The starting design is a nanobody that sits against the β-strands of a galectin from Diprotodontia.

Target sequence: MAQPIAAYDMNLTQGAFIRIAGDILPDARHFSIDIGEDNSNFALHFNARFNYLGSHHVIICNTKRGDYFGRERKMKHFPFQRGARTEIFIAFDERFFVVKLHDGFVFSFLNRTDTERINYVGTHGDIAVRSLGFE

Starting binder sequence: QVQLQESGGGLVQPGGSLRLSCAASGFTDDVVVMSWVRQAPGEGREWVSSIEVTDGDTYYADSVKGRFTIARDNVKNTLYLLMDSLKSDDTAVYYCARLDLGPDGRPKRYWGQGTQVTVSS

Backbone model:
């Protein structure tokens, strides 16, 4: 498990663009990228699962409010490989987060909250983050 | 040169129906989301509906859910909004909007010029 990274008080507004570049651990079980108001309230919880919580090779996206996750959305594509370098782009626009994976696959996730800005970006689990860029 | 062109607006009685169209041309980047947004006189813009291009998932504002249907024709590269059971509160200029994602991962947002929908008794 790699060291978690967190950025607070980001004040990222509509049109914001987040780039996460990192190395997936050789024995990775899962990693997550969390985006929202703070470390307990995520408009986007992006969880890549190699083998975690009964899931195999799937991306689970969700929203978290306090201690409670909403309804999971399972993505149809999983391009991550243990021990490999990856790059993930997340755009925040209108009612959506738009995610581009390192292999060019693109999907969106509805912002289920009234959040108009992003104050928190965090990473957890089995990814060693090399850079976290904001624009 | 990229262009979004709406059509299909008009005058209709309450309870009536309209179909709006939005033709897209000149785009080279991958489209991710297409949307309808409306603006009533003297008001801010209100999001109406979106369709995610990859999976075809659709989303609606509570104010139009059950009455409006968003659809996309991939062959014609055309976005539609089928509006049923129209109310006076639906009177607005309706804009087509498109979110693309460039090769560098940056979002690019585009807007049409709008089409007027008027619902009056």
């Amino acid at each position: 498990m790699a060291q978690p990274i967190a950025a607070y008080d980001m004040n990222l507004t509509q049109g914001a663009f987040i780039r996460i570049a990192g190395d997936i651990l050789p024995d990775a079980r899962h990693f997550s990228i969390d985006i929202g108001e703070d470390n307990s309230n995520f408009a986007l919880h992006f969880n890549a699962r190699f083998n975690y919580l009964g899931s195999h090779h799937v991306i689970i996206c969700n929203t978290k409010r306090g201690d409670y996750f909403g309804r999971e959305r399972k993505m149809k594509h999983f391009p991550f490989q243990r021990g490999a370098r990856t790059e993930i782009f997340i755009a925040f626009d209108e009612r959506f987060f738009v995610v581009k994976l390192h292999d060019g696959f693109v999907f969106s996730f509805l912002n289920r909250t009234d959040t108009e800005r992003i104050n928190y970006v965090g990473t957890h689990g089995d990814i060693a983050v090399r850079s976290l860029g904001f624009e | 040169q990229v262009q979004l062109q709406e059509s299909g607006g008009g005058l209709v009685q309450p309870g009536g129906s309209l179909r709006l169209s939005c033709a897209a041309s000149g785009f080279t980047d991958d489209v991710v989301v297409m949307s309808w947004v409306r603006q009533a006189p003297g008001e801010g813009r209100e999001w109406v509906s979106s369709i995610e291009v990859t999976d075809g998932d659709t989303y609606y504002a509570d104010s139009v859910k059950g009455r409006f249907t968003i659809a996309r024709d991939n062959v014609k590269n055309t976005l539609y909004l089928l509006m049923d059971s129209l109310k006076s509160d639906d009177t607005a200029v309706y804009y087509c909007a498109r979110l693309d994602l460039g090769p560098d991962g940056r979002p690019k947002r585009y807007w049409g010029q709008g089409t007027q929908v008027t619902v009056s008794s």

All structures and effects described here come from computation, not from experiment. Residues are numbered sequentially along each chain, with no antibody numbering scheme.

The binder's CDR1 rests on target Phe96, Val98 and Val106. CDR2 also covers Phe96 and pairs acidic side chains with target Arg73. CDR3 reaches across target Phe17, Ala91 and Lys100 and forms salt bridges with target Asp93 and Glu135. Each round mutates the reference, meaning the best binder so far, and is judged against it.

## Round 1: Gly105His

Problem: Gly105 in CDR3 only grazes target Phe17, Phe89 and Lys100. Is the Gly105His variant likely to gain or lose affinity?

Solution: It is predicted to gain a great deal, and it becomes the reference. His105 packs against all three residues, although binder Pro103 loses its backbone hydrogen bond to target Lys100. The ring probably fills space that glycine leaves empty beside the phenylalanines.

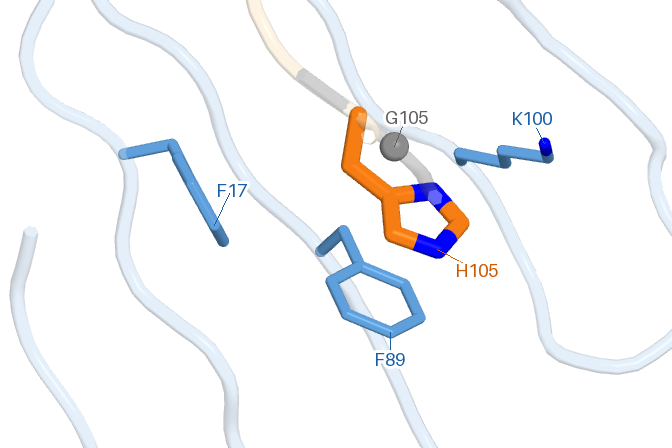
Gly105His beside target Phe17, Phe89 and Lys100, with the old residue in gray, the new in orange and the target's in blue. Only one of the repeated predictions is pictured each time, with dashes for its possible hydrogen bonds; some don't hold up in repeat predictions, and the text doesn't count them.

## Round 2: Arg109Lys

Problem: In the reference, Arg109 in CDR3 forms salt bridges with target Asp93 and Glu94. Is the effect of Arg109Lys on affinity positive, negative or null?

Solution: The predicted effect is about null, so the reference stays. Lysine keeps both bridges, suggesting that either positive side chain serves here.

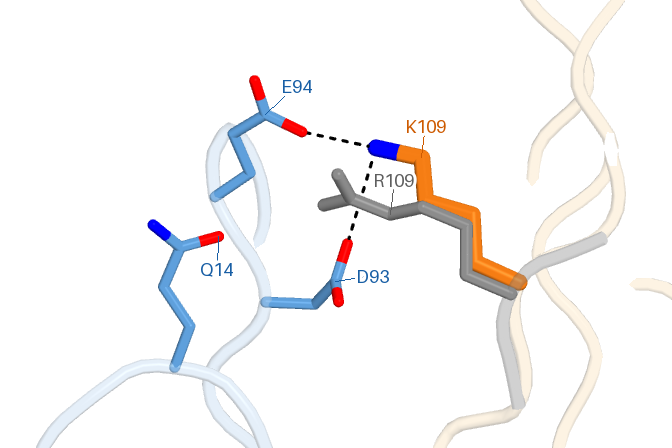
Arg109Lys with target Gln14, Asp93 and Glu94.

## Round 3: Val33Tyr + His105Ile

Problem: Val33 in CDR1 touches target Phe96, and His105 meets target Phe17, Phe89 and Lys100. How would Val33Tyr + His105Ile change engagement with the target?

Solution: The pair weakens predicted engagement and is dropped. Tyr33 hydrogen-bonds to target Asp93 and lies against Phe96 and Val98, while Ile105 loses target Phe17. Binder Thr54 and Leu101 also give up contacts. Either tyrosine's bulk or the missing histidine ring could be responsible.

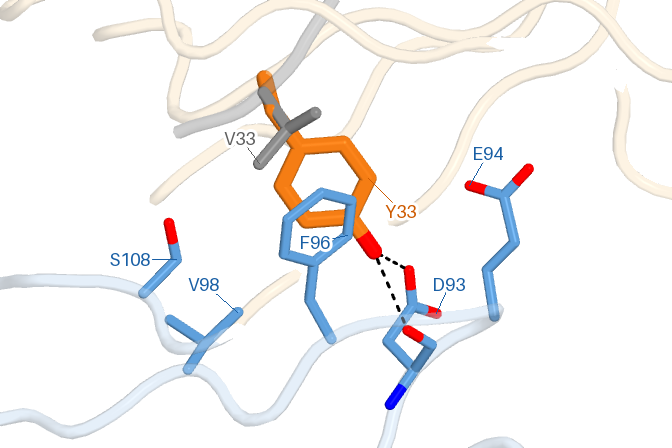
Val33Tyr with target Asp93, Phe96 and Val98.

## Round 4: Pro107Val + Arg109Lys

Problem: Pro107 in CDR3 rests on target Ala91, and Arg109 pairs with target Asp93 and Glu94. Does Pro107Val + Arg109Lys compromise binding?

Solution: No, it strengthens predicted binding, and both mutations enter the reference. Val107 contacts target Val98, and Lys109 keeps the bridge to Asp93. Since Arg109Lys alone is neutral, valine probably supplies the gain by fitting this nonpolar patch better.

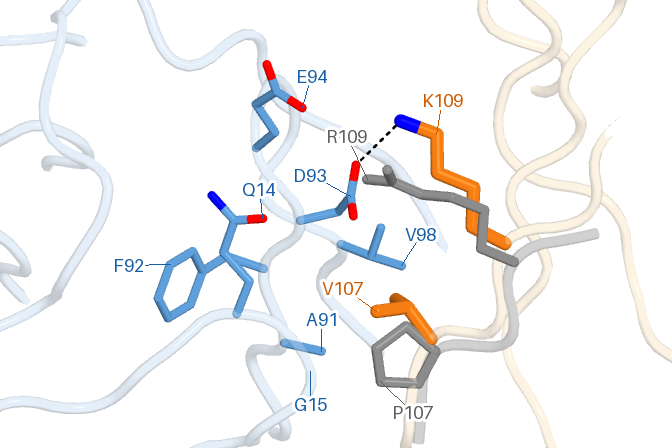
Pro107Val + Arg109Lys with target Ala91, Asp93, Glu94 and Val98.

## Round 5: Val32Pro + Asp100Val

Problem: Val32 in CDR1 lies against target Val98 and Val106, while Asp100 in CDR3 has no lasting target contact. Is binding preserved, improved or reduced following Val32Pro + Asp100Val?

Solution: Predicted binding improves, and both mutations carry forward. Pro32 keeps the same partners, and Val100 still has no steady one. Elsewhere, binder Asp30, Thr54 and Val107 gain contacts with target Val106, Phe107 and Ala91, respectively. The loops may settle differently, but this round cannot say which mutation matters.

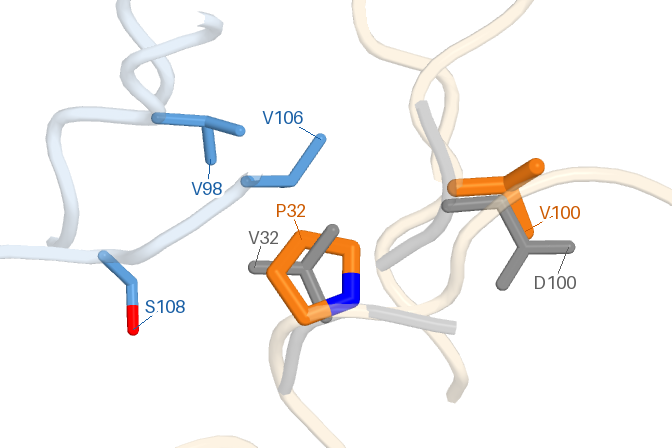
Val32Pro + Asp100Val with target Val98, Val106 and Ser108.

## Round 6: Pro32Lys + Leu101Phe

Problem: Binder Pro32 and Leu101 both touch target Val98 and Val106, and Leu101, in CDR3, also reaches target Lys100. Assess whether Pro32Lys + Leu101Phe is likely to gain or lose affinity.

Solution: A large loss is predicted, and the reference stands. Phe101 keeps leucine's partners, but Lys32 loses target Val98. A charge may suit this nonpolar patch poorly, or the rigid phenyl ring may crowd it.

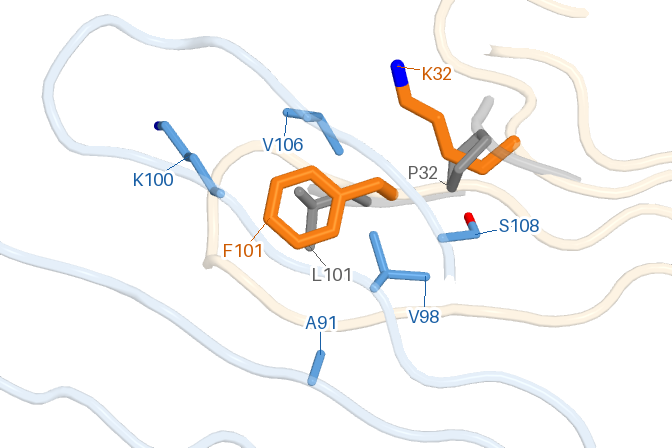
Pro32Lys + Leu101Phe with target Val98, Lys100 and Val106.

## Round 7: Ser50Gly + Leu99His

Problem: Ser50 in CDR2 touches target Phe96, and Leu99 in CDR3 touches target Asp93. Is the effect of Ser50Gly + Leu99His on affinity positive, negative or null?

Solution: The computed effect is strongly negative, so neither is kept. His99 hydrogen-bonds to Asp93, but Gly50 loses Phe96, and binder Glu52 loses both its Phe96 contact and its hydrogen bond to target Ser108. The new polar bond apparently cannot offset looser packing around Phe96.

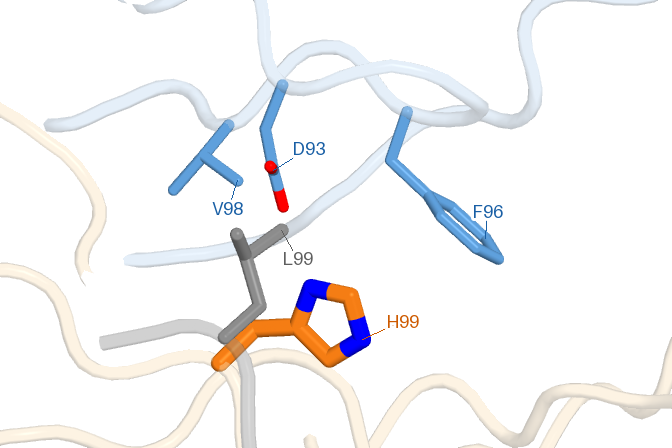
Leu99His with target Asp93, Phe96 and Val98.

## Round 8: His105Gly

Problem: Binder His105 now sits against target Phe17 and Phe89. How would His105Gly change engagement?

Solution: It greatly weakens predicted engagement, so histidine stays. Glycine merely brushes target Phe17 and Ala91, and binder Asp30 and Glu52 lose contacts too. This mirrors round 1 and supports the idea that the space beside the phenylalanines needs filling.

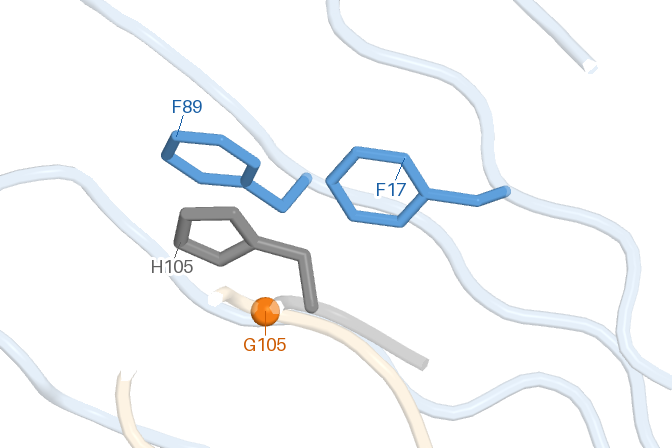
His105Gly with target Phe17 and Phe89.

## Round 9: Tyr59Thr

Problem: Tyr59 in CDR2 spans target Phe96 and Leu110. Does Tyr59Thr compromise binding?

Solution: Yes, predicted binding is severely compromised, and tyrosine stays. Thr59 retains only Leu110. Binder Leu99 picks up a contact with Phe96 as binder Glu52 loses one. Threonine is probably too short to replace a broad aromatic ring against this hydrophobic pair.

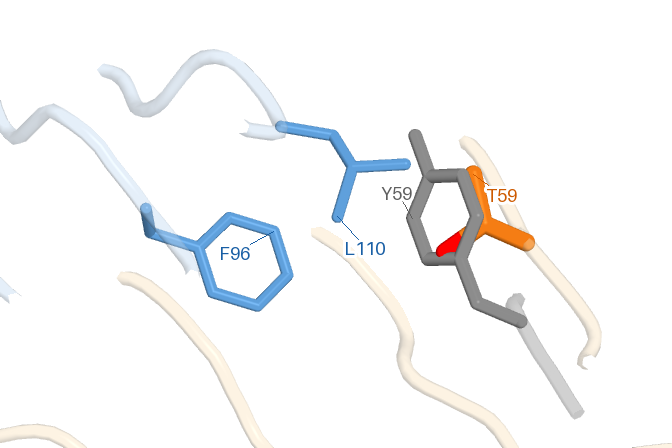
Tyr59Thr with target Phe96 and Leu110.

## Round 10: Leu101Val + Arg106Phe

Problem: Binder Leu101 covers target Val98, Lys100 and Val106. Arg106 in CDR3 lies on target Phe17, forms a salt bridge with Glu135 and hydrogen-bonds to the Gly15 backbone. Is binding preserved, improved or reduced following Leu101Val + Arg106Phe?

Solution: Modelled binding is reduced, and the pair is set aside. Val101 hardly reaches leucine's partners. Phe106 touches Phe17 and Glu135 but makes neither polar bond. Both the shorter reach and the lost bonds plausibly contribute.

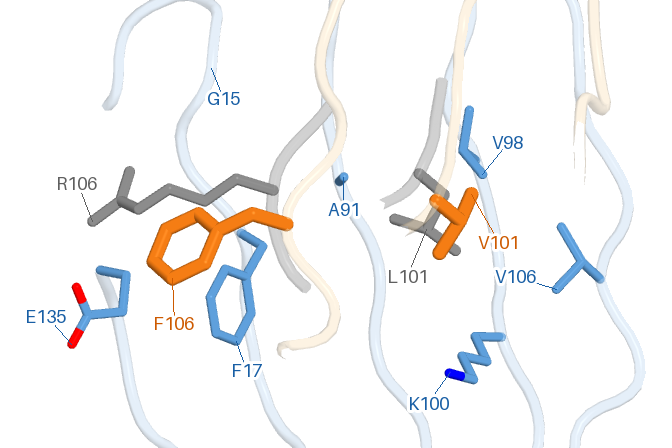
Leu101Val + Arg106Phe with target Gly15, Phe17, Val98, Lys100, Val106 and Glu135.

## Round 11: Pro32Val + Glu52Thr

Problem: Binder Pro32 contacts target Val98 and Val106. Glu52 in CDR2 forms a salt bridge with target Arg73, touches Phe96 and hydrogen-bonds to Ser108. Is Pro32Val + Glu52Thr likely to gain or lose affinity?

Solution: Likely neither; predicted affinity holds, and the reference is unchanged. Val32 keeps Val98, and Thr52 rests against Phe96 and Ser108 without the polar bonds. Those bonds may add little, perhaps because binder Asp55 also pairs with Arg73.

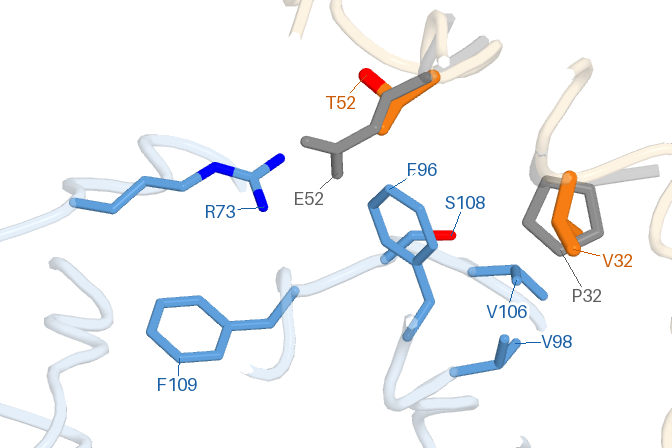
Pro32Val + Glu52Thr with target Arg73, Phe96, Val98, Val106 and Ser108.

## Round 12: Asp30Ile

Problem: Asp30 in CDR1 leans on target Val106. Is the effect of Asp30Ile on affinity positive, negative or null?

Solution: It is roughly null in the prediction, and Asp30 stays. Isoleucine touches the same valine. With charged and hydrophobic side chains faring alike, this contact probably contributes little.

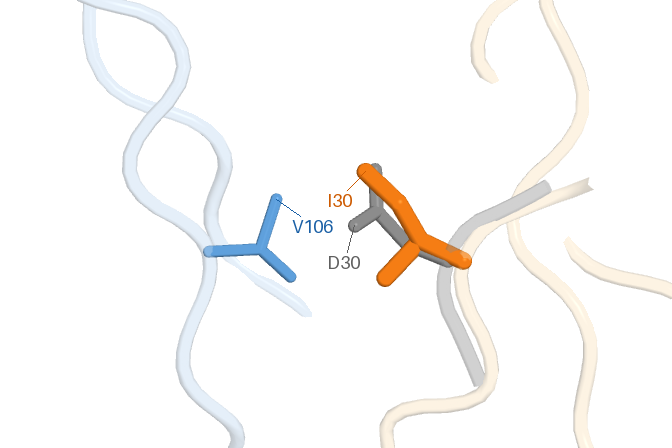
Asp30Ile with target Val106.

## Round 13: Val107Leu

Problem: Binder Val107 contacts target Ala91, Asp93 and Val98. How would Val107Leu change engagement?

Solution: It leaves predicted engagement about the same, and valine remains. Leu107 keeps Ala91 and Val98 and trades Asp93 for target Phe92. The patch seems to accept either aliphatic side chain without rewarding extra size.

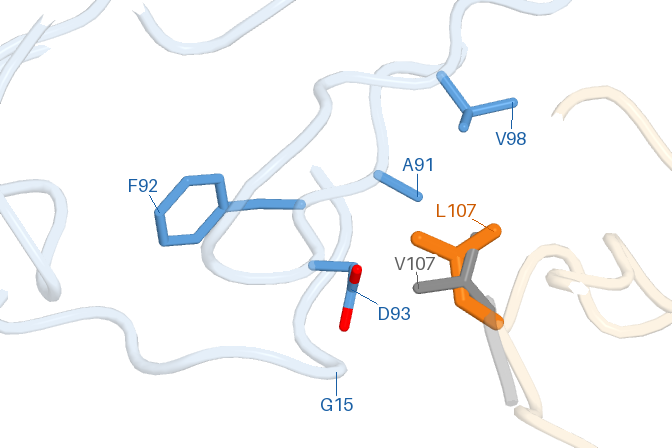
Val107Leu with target Ala91, Phe92, Asp93 and Val98.

## Round 14: Asp104Trp + Arg106Trp

Problem: Asp104 in CDR3 skims target Phe17, while Arg106 engages target Gly15, Phe17 and Glu135. Does Asp104Trp + Arg106Trp compromise binding?

Solution: Yes, predicted binding falls sharply, and neither is kept. Trp104 finds no stable contact, and Trp106 only grazes Phe17. Arginine's salt bridge and hydrogen bond disappear, and the large rings seem unable to pack well enough to compensate.

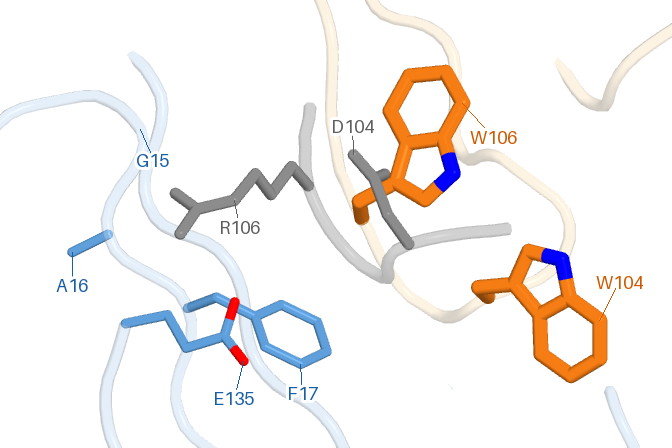
Asp104Trp + Arg106Trp with target Gly15, Phe17 and Glu135.

## Round 15: Thr54Leu + Arg106Leu

Problem: Thr54 in CDR2 hydrogen-bonds to the backbone of target Val106 and touches target Phe107. Binder Arg106 holds target Gly15, Phe17 and Glu135. Is binding preserved, improved or reduced following Thr54Leu + Arg106Leu?

Solution: Binding is predicted to be reduced, so the reference stands. Leu54 contacts target Phe105 instead, and Leu106 keeps only Phe17. Leucine's side chain cannot form the polar bonds at either site, which probably explains the loss, though each mutation's share is unknown.

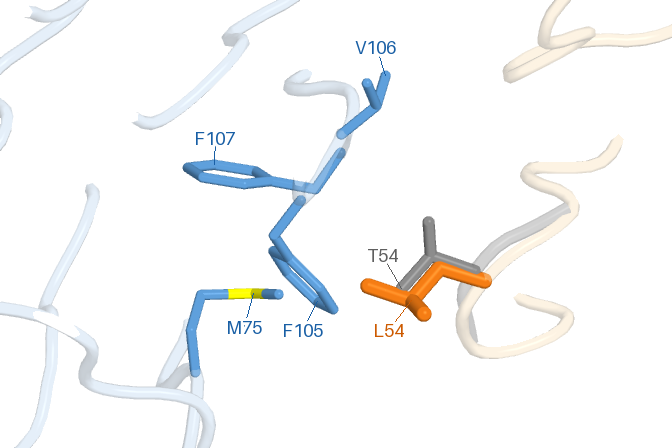
Thr54Leu with target Phe105, Val106 and Phe107.

## Round 16: Pro32Ala + Val33Ile

Problem: In CDR1, Pro32 meets target Val98 and Val106, and Val33 meets target Phe96. Assess whether Pro32Ala + Val33Ile is likely to gain or lose affinity.

Solution: It is expected to lose affinity and is dropped. Ala32 keeps only Val98. Ile33 touches Phe96 and extends to target Ser108, while binder Glu52 loses its Phe96 contact and Ser108 hydrogen bond. Alanine may be too small, or isoleucine may crowd its neighbours.

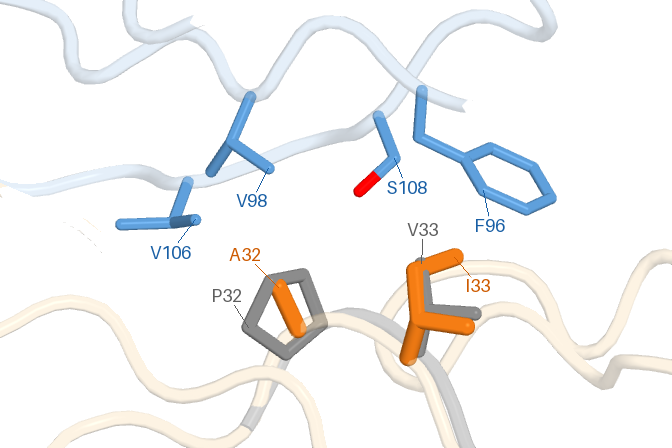
Pro32Ala + Val33Ile with target Phe96, Val98, Val106 and Ser108.

## Round 17: Glu52Thr

Problem: Binder Glu52 engages target Arg73, Phe96 and Ser108. Is the effect of Glu52Thr alone positive, negative or null?

Solution: The predicted effect on affinity is about null, and Glu52 stays. Threonine keeps the packing against Phe96 and Ser108, and the polar bonds again seem dispensable. Comparison with round 11 suggests that Pro32Val is also neutral, so the gain in round 5 may owe more to Asp100Val, although direct contacts do not explain how.

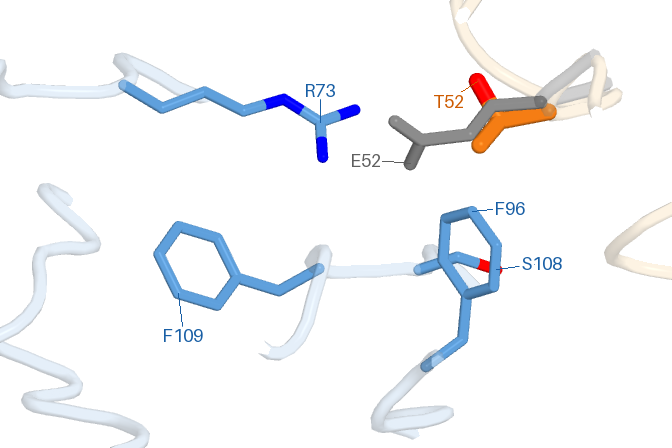
Glu52Thr with target Arg73, Phe96 and Ser108.

## Round 18: Tyr59Phe + Val107Lys

Problem: Binder Tyr59 covers target Phe96 and Leu110, and binder Val107 touches target Ala91, Asp93 and Val98. How would Tyr59Phe + Val107Lys change engagement?

Solution: It greatly weakens modelled engagement, and neither mutation is kept. Phe59 retains both partners. Lys107 forms a salt bridge with Asp93 and reaches target Gly15 but leaves Val98, and binder Arg106 loses its hydrogen bond to Gly15. A charge in this largely nonpolar site is a plausible cause, though a role for tyrosine's hydroxyl cannot be excluded.

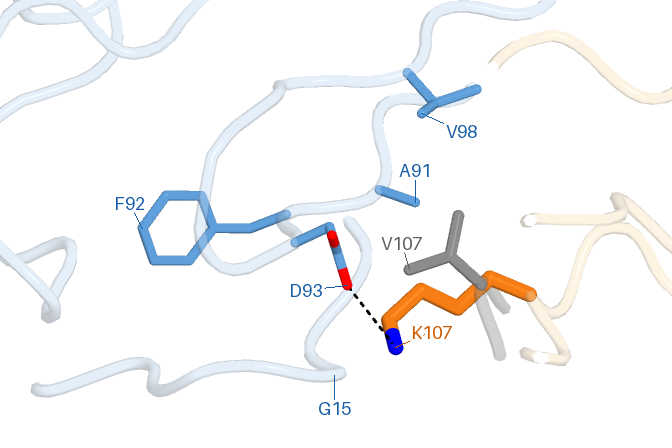
Val107Lys with target Gly15, Ala91, Asp93 and Val98.

## What the target favors

The best design is the reference from round 5, carrying Val32Pro + Asp100Val + Gly105His + Pro107Val + Arg109Lys. It is predicted to bind far better than the start, and its interface is modelled with confidence.

Final binder sequence: QVQLQESGGGLVQPGGSLRLSCAASGFTDDVPVMSWVRQAPGEGREWVSSIEVTDGDTYYADSVKGRFTIARDNVKNTLYLLMDSLKSDDTAVYYCARLVLGPDHRVKKYWGQGTQVTVSS

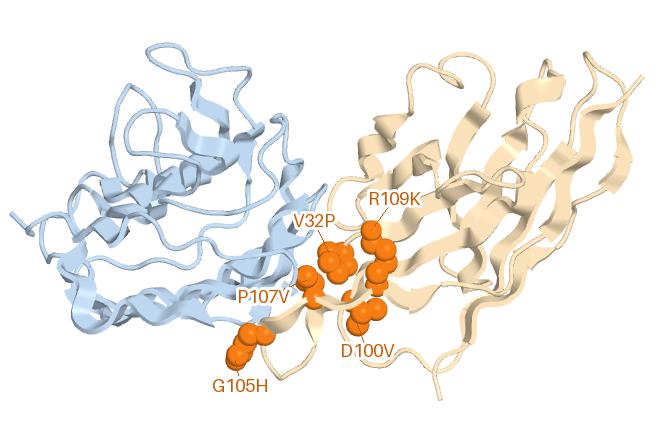
The final complex, with the target in pale blue, the binder in pale orange and the side chains that differ from the start as orange spheres.

The predictions most clearly favor two rings on the binder: His105 against target Phe17 and Phe89, and Tyr59 across target Phe96 and Leu110. They also favor valine or leucine at binder position 107, over target Ala91 and Val98.

Evidence from paired mutations is less certain, but it supports keeping binder Arg106 for target Gly15 and Glu135, and binder Thr54 for the target Val106 backbone. It also supports binder Leu101 and a proline or valine at 32 over target Val98, with binder Val33 and Ser50 beside target Phe96. There is more freedom at binder positions 30 (aspartate or isoleucine), 52 (glutamate or threonine) and 109 (arginine or lysine, facing target Asp93).

The predictions disfavor shrinking the side chains at 59 or 105. More tentatively, they disfavor lysine at 32 or 107, added bulk at 33, and hydrophobic replacements for Arg106. They tend to favor keeping well-fitted packing over trading it for a new hydrogen bond or salt bridge.